# Mutating an antibody against a thioredoxin-like protein

The surface this antibody covers has two characters. On one side, a strand and a neighbouring helix display greasy side chains bordered by glutamates. On the other, past a short loop, a second helix presents arginines. It belongs to a thioredoxin-like fold domain-containing protein from a Dehalococcoidia bacterium.

The target sequence: MAQRELYLYVVDGCETCQRARARLESCKTIAARGTLVVRSLSEPSTKRPAALVGVPSVMLEGEIIAMGTPDCCAVGALLAAMDRE

The starting antibody Fv: VH: DVQLQESGPSLVKPSQTLSLTCSVTGDSITSGDWSWIRKFPGNRLEYMGYVDYDGYTYYNPSLKSRISITRDTSKNQYYLDLNSVTTEDTATYYCANQSLDYWGQGTLVTVSA VL: DIVLTQSPATLSVTPGNSVSLSCRASQSISYGLHWYQQKSHESPRLLIKYANTLESGIPSRFRGRGRGTRFRLSINSVETEDFGMYFCQQSFTFPYTFGGGTKLEIK

The two are predicted to dock like this:
């Protein structure tokens, strides 16, 4: 099975980011398919991807696949859509 | 099955507040996110905003704080208030869940003197 | 805001023939595009979610494809109930936006 790392990019103090994180961290579909990794741009050590245009953003394999607060069903559908290709 | 139904006035005068109710049956509104969308004459659709399961709201910047979306979880209803309307706000208003797979039937609101 | 441009504006077709509708985004939206049908005096009906996933209860003659900025909706062997308006909508970033629509009409 392919292991997938979904990156959620956030900044400190961002309410929308906190909501996105809470939704995605509780998502069993993500847990079944890989790992959610939360990256804060407020941390000095965090490398900013060149593709990043805002927060919160969900990135998979170097591509921003969603922004805002997608729910677990939305992320599952995105993963399924990618698998169909 | 989730069902949504809009209710409210069909005629509103300019400068007044347009107020609509969406009644939801078949699921609790605290289990999802709930949207308002409108369709102008000429088939242009606009996503107005939504309220999430925690009650936090997200509004289209095009509406510039004229919009308010609220909910009453005890009645399983959520509401649209659009302030300071003009004739340009004449449209069919829909309530829908955030993923837009369940829609109300729509209600035409005319803004006219 | 992300602009979705649908083409053609009107598409005339004889029932039984197949058609393809286009939606182009002003920037990449990954798979975050959805297709809706709206017939006169009805609410929009979701057909395809996330570019290529058929909604439950939608006939298999509808097919979506695309990624990034270019998307297509195909209808194989158009039936008389398929005539009406078709809209694309993006959910990649808020505010979500809709295309201007394609009217599918009988030739």
């Amino acid at each position: 099975m392919a292991q997938r790392e979904l990156y959620l990019y956030v900044v400190d103090g961002c309410e929308t980011c906190q909501r996105a994180r809470a939704r995605l961290e509780s998502c069993k579909t993500i847990a079944a398919r890989g790992t959610l990794v939360v990256r804060s741009l407020s941390e000095p050590s965090t490398k900013r991807p060149a593709a990043l245009v805002g927060v919160p953003s969900v990135m998979l394999e170097g591509e921003i696949i969603a922004m805002g607060t997608p729910d677990c069903c939305a992320v599952g559908a995105l993963l399924a859509a990618m698998d169909r290709e | 099955d989730v069902q949504l139904q809009e209710s409210g006035p069909s005629l509103v005068k300019p400068s007044q507040t347009l107020s609509l109710t969406c009644s939801v049956t078949g699921d609790s509104i605290t289990s999802g996110d709930w949207s308002w969308i409108r369709k102008f004459p000429g088939n242009r659709l606009e996503y107005m905003g939504y309220v999430d399961y925690d009650g936090y709201t997200y509004y289209n910047p095009s509406l510039k704080s004229r919009i308010s979306i609220t909910r009453d979880t005890s009645k399983n209803q959520y509401y649209l208030d659009l302030n300071s309307v003009t004739t340009e706000d004449t449209a069919t208003y829909y309530c829908a869940n955030q993923s837009l797979d369940y829609w109300g039937q729509g209600t035409l609101v005319t803004v006219s003197a | 805001d992300i602009v979705l441009t649908q083409s053609p504006a009107t598409l005339s077709v004889t029932p039984g023939n197949s058609v393809s509708l286009s939606c182009r985004a002003s920037q990449s939206i990954s798979y975050g595009l959805h297709w809706y049908q709206q017939k006169s005096h009805e609410s929009p009906r979701l057909l395809i979610k996330y570019a290529n996933t058929l909604e439950s209860g939608i006939p298999s003659r509808f097919r979506g494809r695309g990624r990034g900025t270019r998307f297509r909706l195909s209808i194989n062997s158009v039936e008389t109930e398929d005539f009406g308006m078709y809209f694309c909508q993006q959910s990649f970033t808020f505010p979500y936006t809709f295309g201007g629509g394609t009217k599918l009409e009988i030739k």

Residues are numbered sequentially along each chain, not by an antibody numbering scheme. Every structure and every effect on binding here comes from a computer model, and none is measured. Each design is built on, and compared with, the best so far, which we call the working design.

## Light-chain N52→D

This mutation is predicted to destabilize the complex. In CDR-L2, N52 rests against target A81 and hydrogen bonds to its backbone. With aspartate, the model finds no reliable binding arrangement. Asparagine can donate a hydrogen bond to a backbone carbonyl and aspartate ordinarily cannot, which may explain the loss.

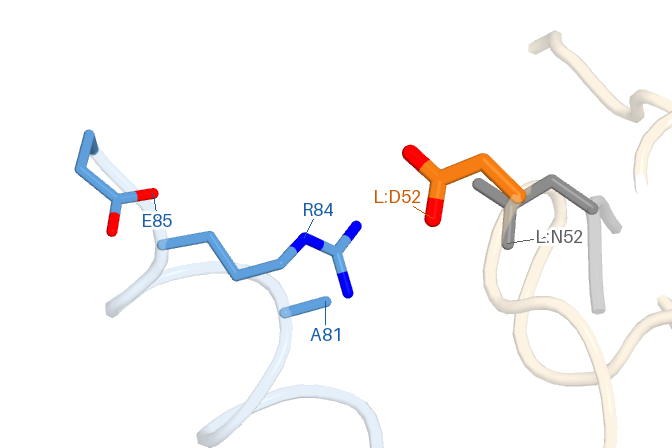
Light-chain N52→D near target A81, R84 and E85, with the old side chain in gray, the new one in orange and the target's residues in blue. Here and below, any dashes link polar atoms that lie close in one sampled model; the description keeps to bonds found in a majority of the models.

## Light-chain Y50→L

Leucine here underperforms in silico. The CDR-L2 tyrosine lies across target A74, A77 and L78, and the mutant cannot be placed with confidence. Small alanines leave a flat stretch of helix, which a broad ring probably covers better than a branched side chain.

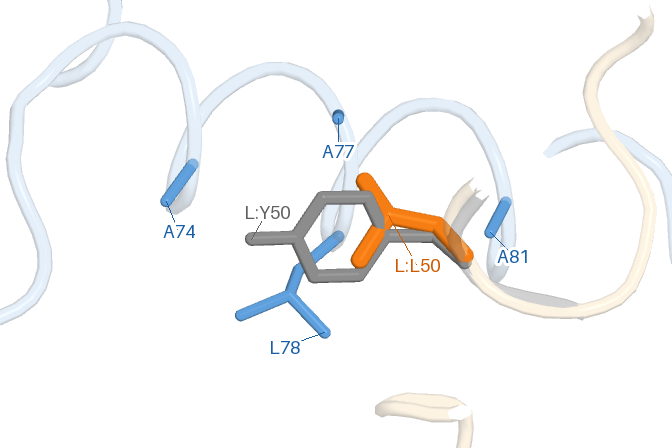
Light-chain Y50→L, laid onto the earlier design's pose, with target A74, A77, L78 and A81.

## Heavy-chain D52→N + Y56→F

This pair is expected to give a weaker binder, so the starting antibody remains the working design. In CDR-H2, D52 forms a salt bridge with target R19, while Y56 leans on target E15 and R19. The mutations remove a charge and a hydroxyl together. The resulting pose is too uncertain to read, and neither can be blamed alone.

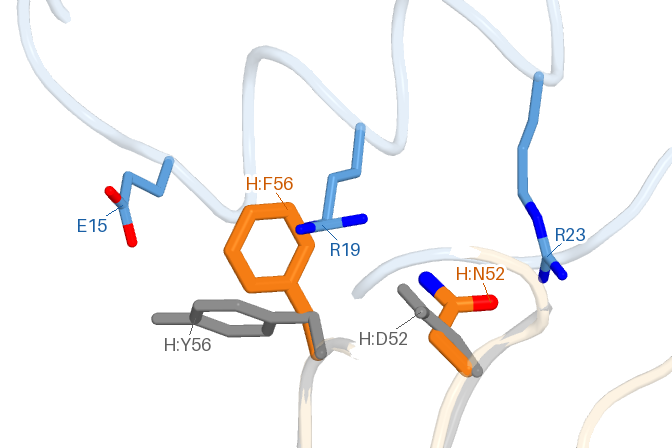
Heavy-chain D52→N + Y56→F, laid onto the earlier design's pose, with target E15, R19 and R23.

## Light-chain S30→F

Phenylalanine is predicted to stabilize the complex greatly, and this becomes the working design. The CDR-L1 serine touches only target I65. The ring keeps that contact and reaches target E63, L78 and M82, spanning strand and helix. Burying this largely hydrophobic surface is the likely source of the gain.

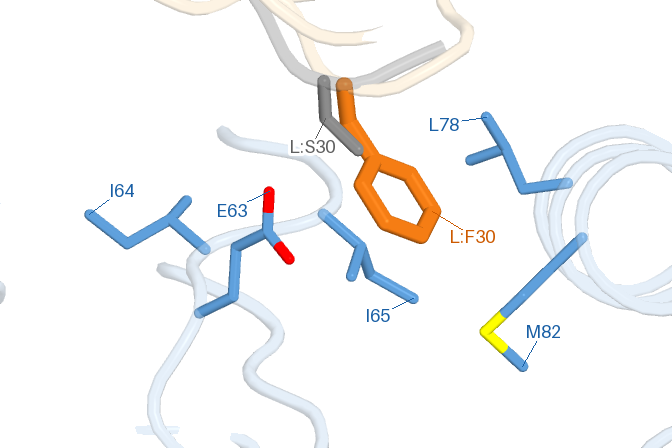
Light-chain S30→F with target E63, I64, I65, L78 and M82.

## Light-chain Y31→L + T93→N

Together these outperform the working design in silico, and both are carried forward. L31 in CDR-L1 sits against target A81, M82 and E85, as the tyrosine did. N93 in CDR-L3 likewise keeps threonine's contact with target M67. The unchanged partners do not explain the improvement, and either mutation could be responsible.

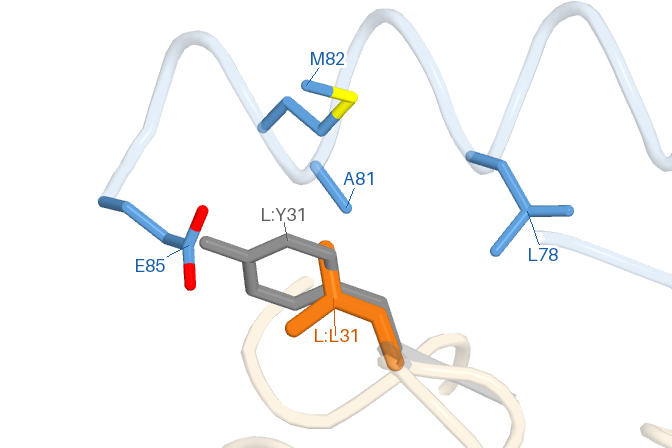
Light-chain Y31→L with target L78, A81, M82 and E85.

## Light-chain F30→I + F92→Y

This design is expected to be a much weaker binder. F30 bridges the strand and helix, while F92 in CDR-L3 lies along target I64 through M67 and makes a backbone-to-backbone hydrogen bond with M67. No dependable pose emerges for the mutant. Isoleucine may lack the reach, or tyrosine's hydroxyl may be unwelcome on the greasy strand.

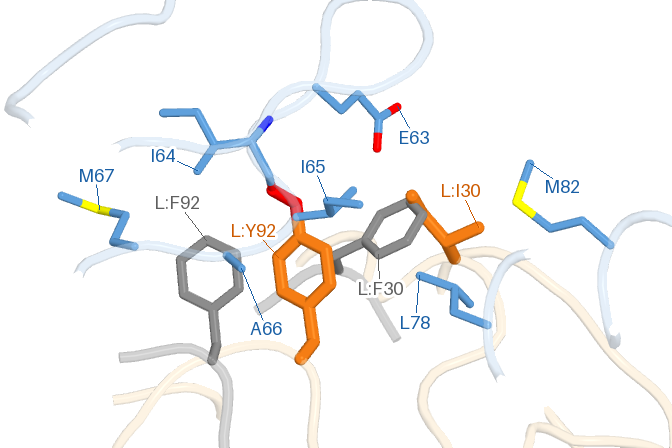
Light-chain F30→I + F92→Y with target E63, I64, I65, A66, M67, L78 and M82.

## Light-chain F94→D + P95→N

These CDR-L3 mutations are predicted to stabilize the complex, and both join the working design. Neither original residue holds a lasting contact with the target. D94 now nestles against target G68 and hydrogen bonds to T69, including its backbone, while N95 stays out of contact.

Other contacts lapse: heavy-chain Y53 with target R23, heavy-chain Y58 with target R19, and light-chain N93 with target M67. Aspartate's fit to the polar loop plausibly outweighs them, though removing the proline may also help by freeing the backbone.

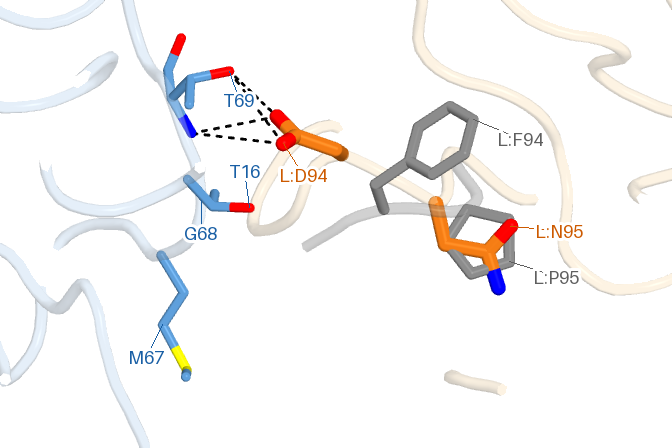
Light-chain F94→D + P95→N with target T16, M67, G68 and T69.

## Light-chain F30→W

Tryptophan leaves predicted stability about the same, so phenylalanine stays. The larger ring keeps the old partners, extends to target L60 and hydrogen bonds to target E63. The site has room for it, but phenylalanine apparently already captures most of the benefit.

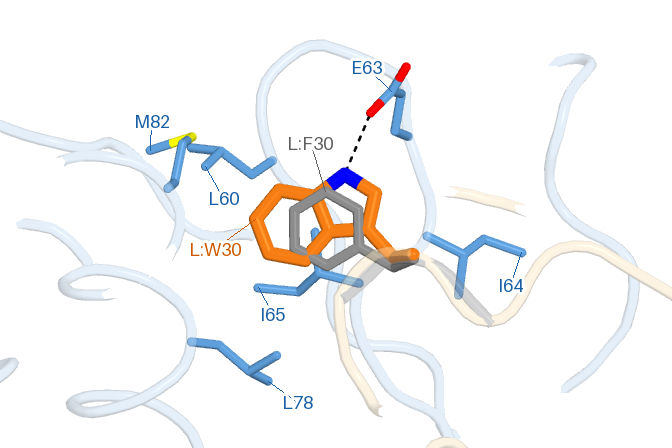
Light-chain F30→W with target L60, E63, I64, I65, L78 and M82.

## Light-chain Y50→L + F92→L

The double leucine design underperforms badly in silico. L50 shifts along the target helix, giving up A74 and picking up A81. L92 keeps its hold on target M67, including the backbone hydrogen bond, but loses I64, I65 and A66. Light-chain D94 also lets go of the target loop. Y50→L already fared worse alone in the starting antibody, so F92→L's share is unclear.

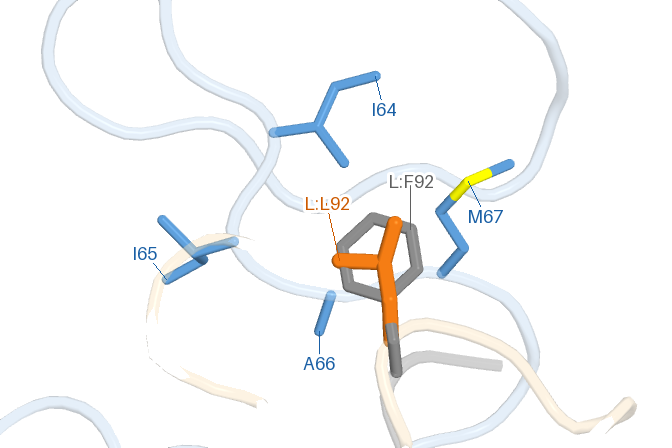
Light-chain F92→L with target I64, I65, A66 and M67.

## Heavy-chain D52→G + D54→P

This pair is expected to bind about as well as the working design, and is not kept. By now D52 forms salt bridges with target R19 and R23, and D54 with R19. Glycine only grazes R19, and proline makes no lasting contact.

The neighbours appear to compensate. Heavy-chain D33 gains a salt bridge with target R19 and no longer sits close to the like-charged target D71, while heavy-chain Y53 gains a backbone hydrogen bond to R19.

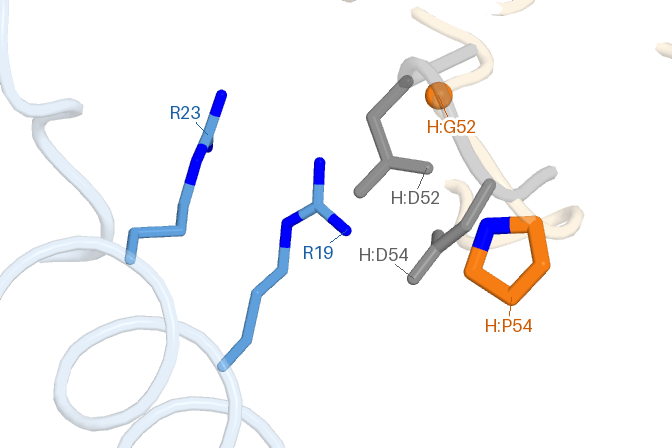
Heavy-chain D52→G + D54→P with target R19 and R23.

## Heavy-chain Y56→S + light-chain L31→R

These mutations are predicted to destabilize the complex severely. Serine loses the tyrosine's contact with target E15 and merely brushes R19. Arginine keeps leucine's partners and adds a salt bridge to target E85, but light-chain N52 stops resting on target A81. The cost could come from the missing ring, the charge beside target M82, or both.

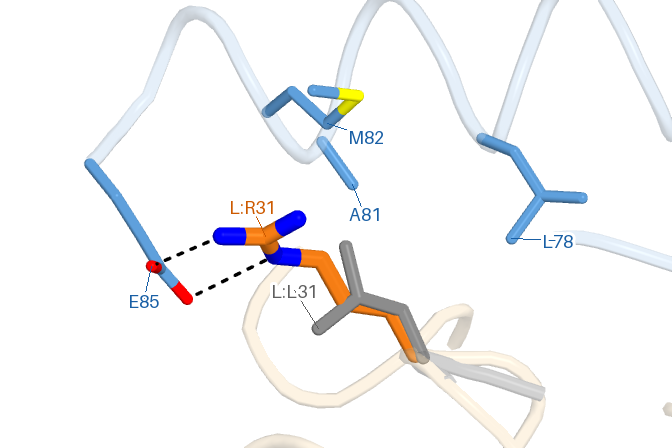
Light-chain L31→R with target L78, A81, M82 and E85.

## Heavy-chain D52→E + light-chain G32→L

A much weaker binder is expected from this combination. Glutamate preserves the salt bridges with target R19 and R23, and leucine in CDR-L1 presses on target L78, which glycine hardly reaches. These contacts do not account for the drop. Crowding at position 32 is one possibility, and strain from the longer acid is another.

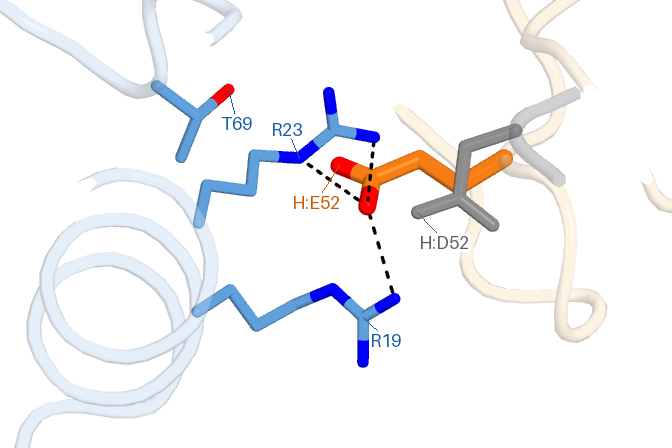
Heavy-chain D52→E with target R19, R23 and T69.

## Light-chain G32→F + D94→L

This design falls far short in silico, underperforming the working design. It puts a ring where glycine skims target L78 and removes the side chain that hydrogen bonds to target T69. The model settles on no convincing pose. Both designs that enlarge G32 fare poorly, suggesting limited room, but each carries a second mutation.

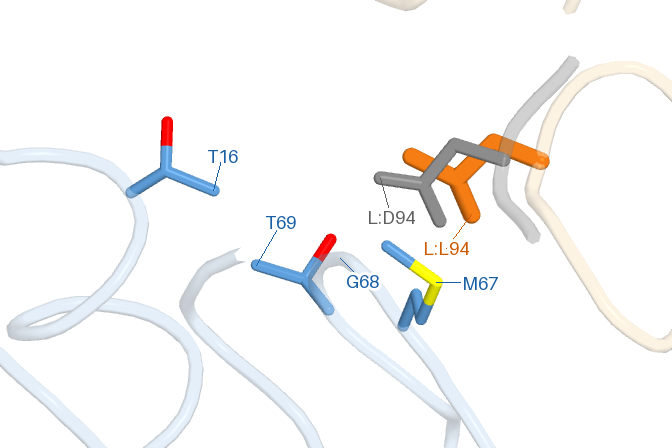
Light-chain D94→L with target T16, M67, G68 and T69.

## Heavy-chain Y50→E + light-chain L31→F

Predicted stability is essentially unchanged, and the working design stands. Glutamate in CDR-H2 gives up the tyrosine's hydrogen bond to target T69, while F31 covers target A81, M82 and E85 as leucine does. Both changes seem tolerated, although opposing effects could be cancelling.

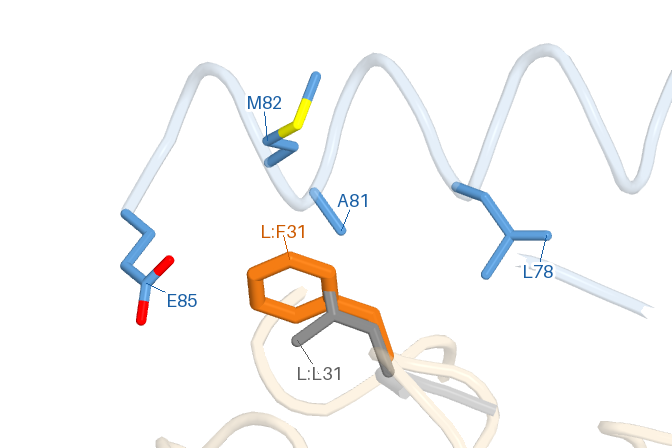
Light-chain L31→F with target L78, A81, M82 and E85.

## Light-chain L31→T

Threonine is predicted to destabilize the complex sharply. It loses target A81, M82 and E85 and makes only glancing contact with L78. Heavy-chain Y53 regains its contact with target R23, evidently without making up the difference. This lone mutation suggests that position 31 needs enough length and nonpolar bulk to reach the end of the helix.

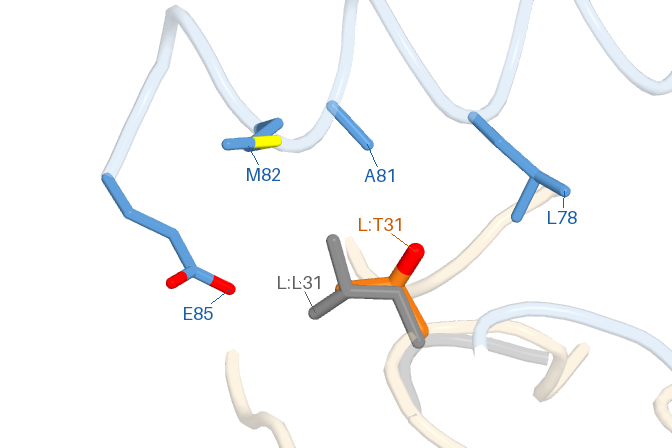
Light-chain L31→T with target L78, A81, M82 and E85.

## Heavy-chain Y53→S + Q98→R

The pair performs on a par with the working design in silico and is not adopted. Position 53 in CDR-H2 scarcely meets target R23 with either side chain. In CDR-H3, arginine adds a hydrogen bond to the backbone of target T69, where glutamine had no stable contact. It also brings positive charge near target R23, which may offset that bond.

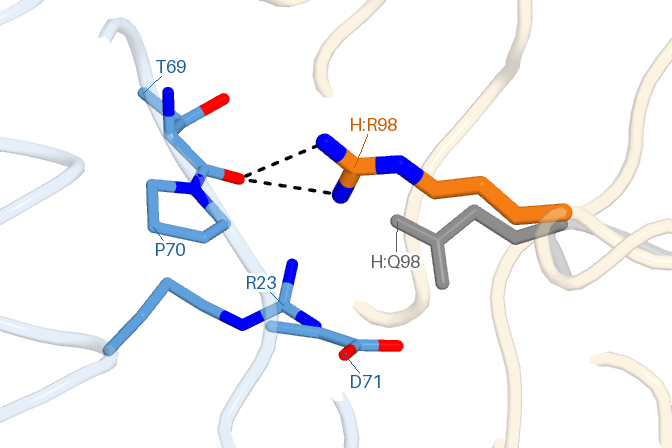
Heavy-chain Q98→R with target R23, T69, P70 and D71.

## The final design

The best design carries light-chain S30→F + Y31→L + T93→N + F94→D + P95→N, with the heavy chain unchanged. It has a confidently modelled interface and is expected to be a much stronger binder than the starting antibody.

Its sequence: VH: DVQLQESGPSLVKPSQTLSLTCSVTGDSITSGDWSWIRKFPGNRLEYMGYVDYDGYTYYNPSLKSRISITRDTSKNQYYLDLNSVTTEDTATYYCANQSLDYWGQGTLVTVSA VL: DIVLTQSPATLSVTPGNSVSLSCRASQSIFLGLHWYQQKSHESPRLLIKYANTLESGIPSRFRGRGRGTRFRLSINSVETEDFGMYFCQQSFNDNYTFGGGTKLEIK

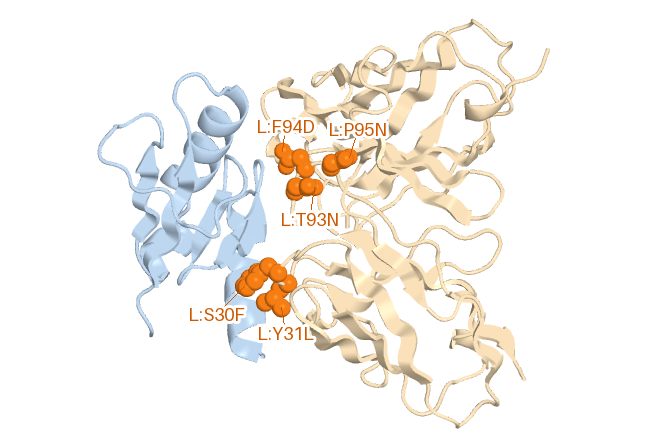
The whole final complex, with the target in pale blue, the binder in pale orange and the side chains that differ from the start as orange spheres.

## What this target wants

Above all, the predictions favor covering the hydrophobic surface around target I65, L78 and M82. On the light chain, that means phenylalanine or tryptophan at 30 and a sizeable nonpolar residue, such as leucine or phenylalanine, at 31. They also favor keeping light-chain Y50 on the helix and N52 at the backbone of target A81. With less isolated evidence, they support light-chain F92 along the strand and D94 hydrogen bonding to target T69.

On the heavy chain, acids meet target R19 and R23, though which position supplies the charge appears flexible. Heavy-chain Y56 looks worth keeping, but it is only ever changed alongside another residue.

The predictions argue against threonine at light-chain 31, leucine at 50, aspartate at 52 and, more tentatively, bulk at 32. An extra salt bridge or hydrogen bond is no guarantee of a better predicted complex.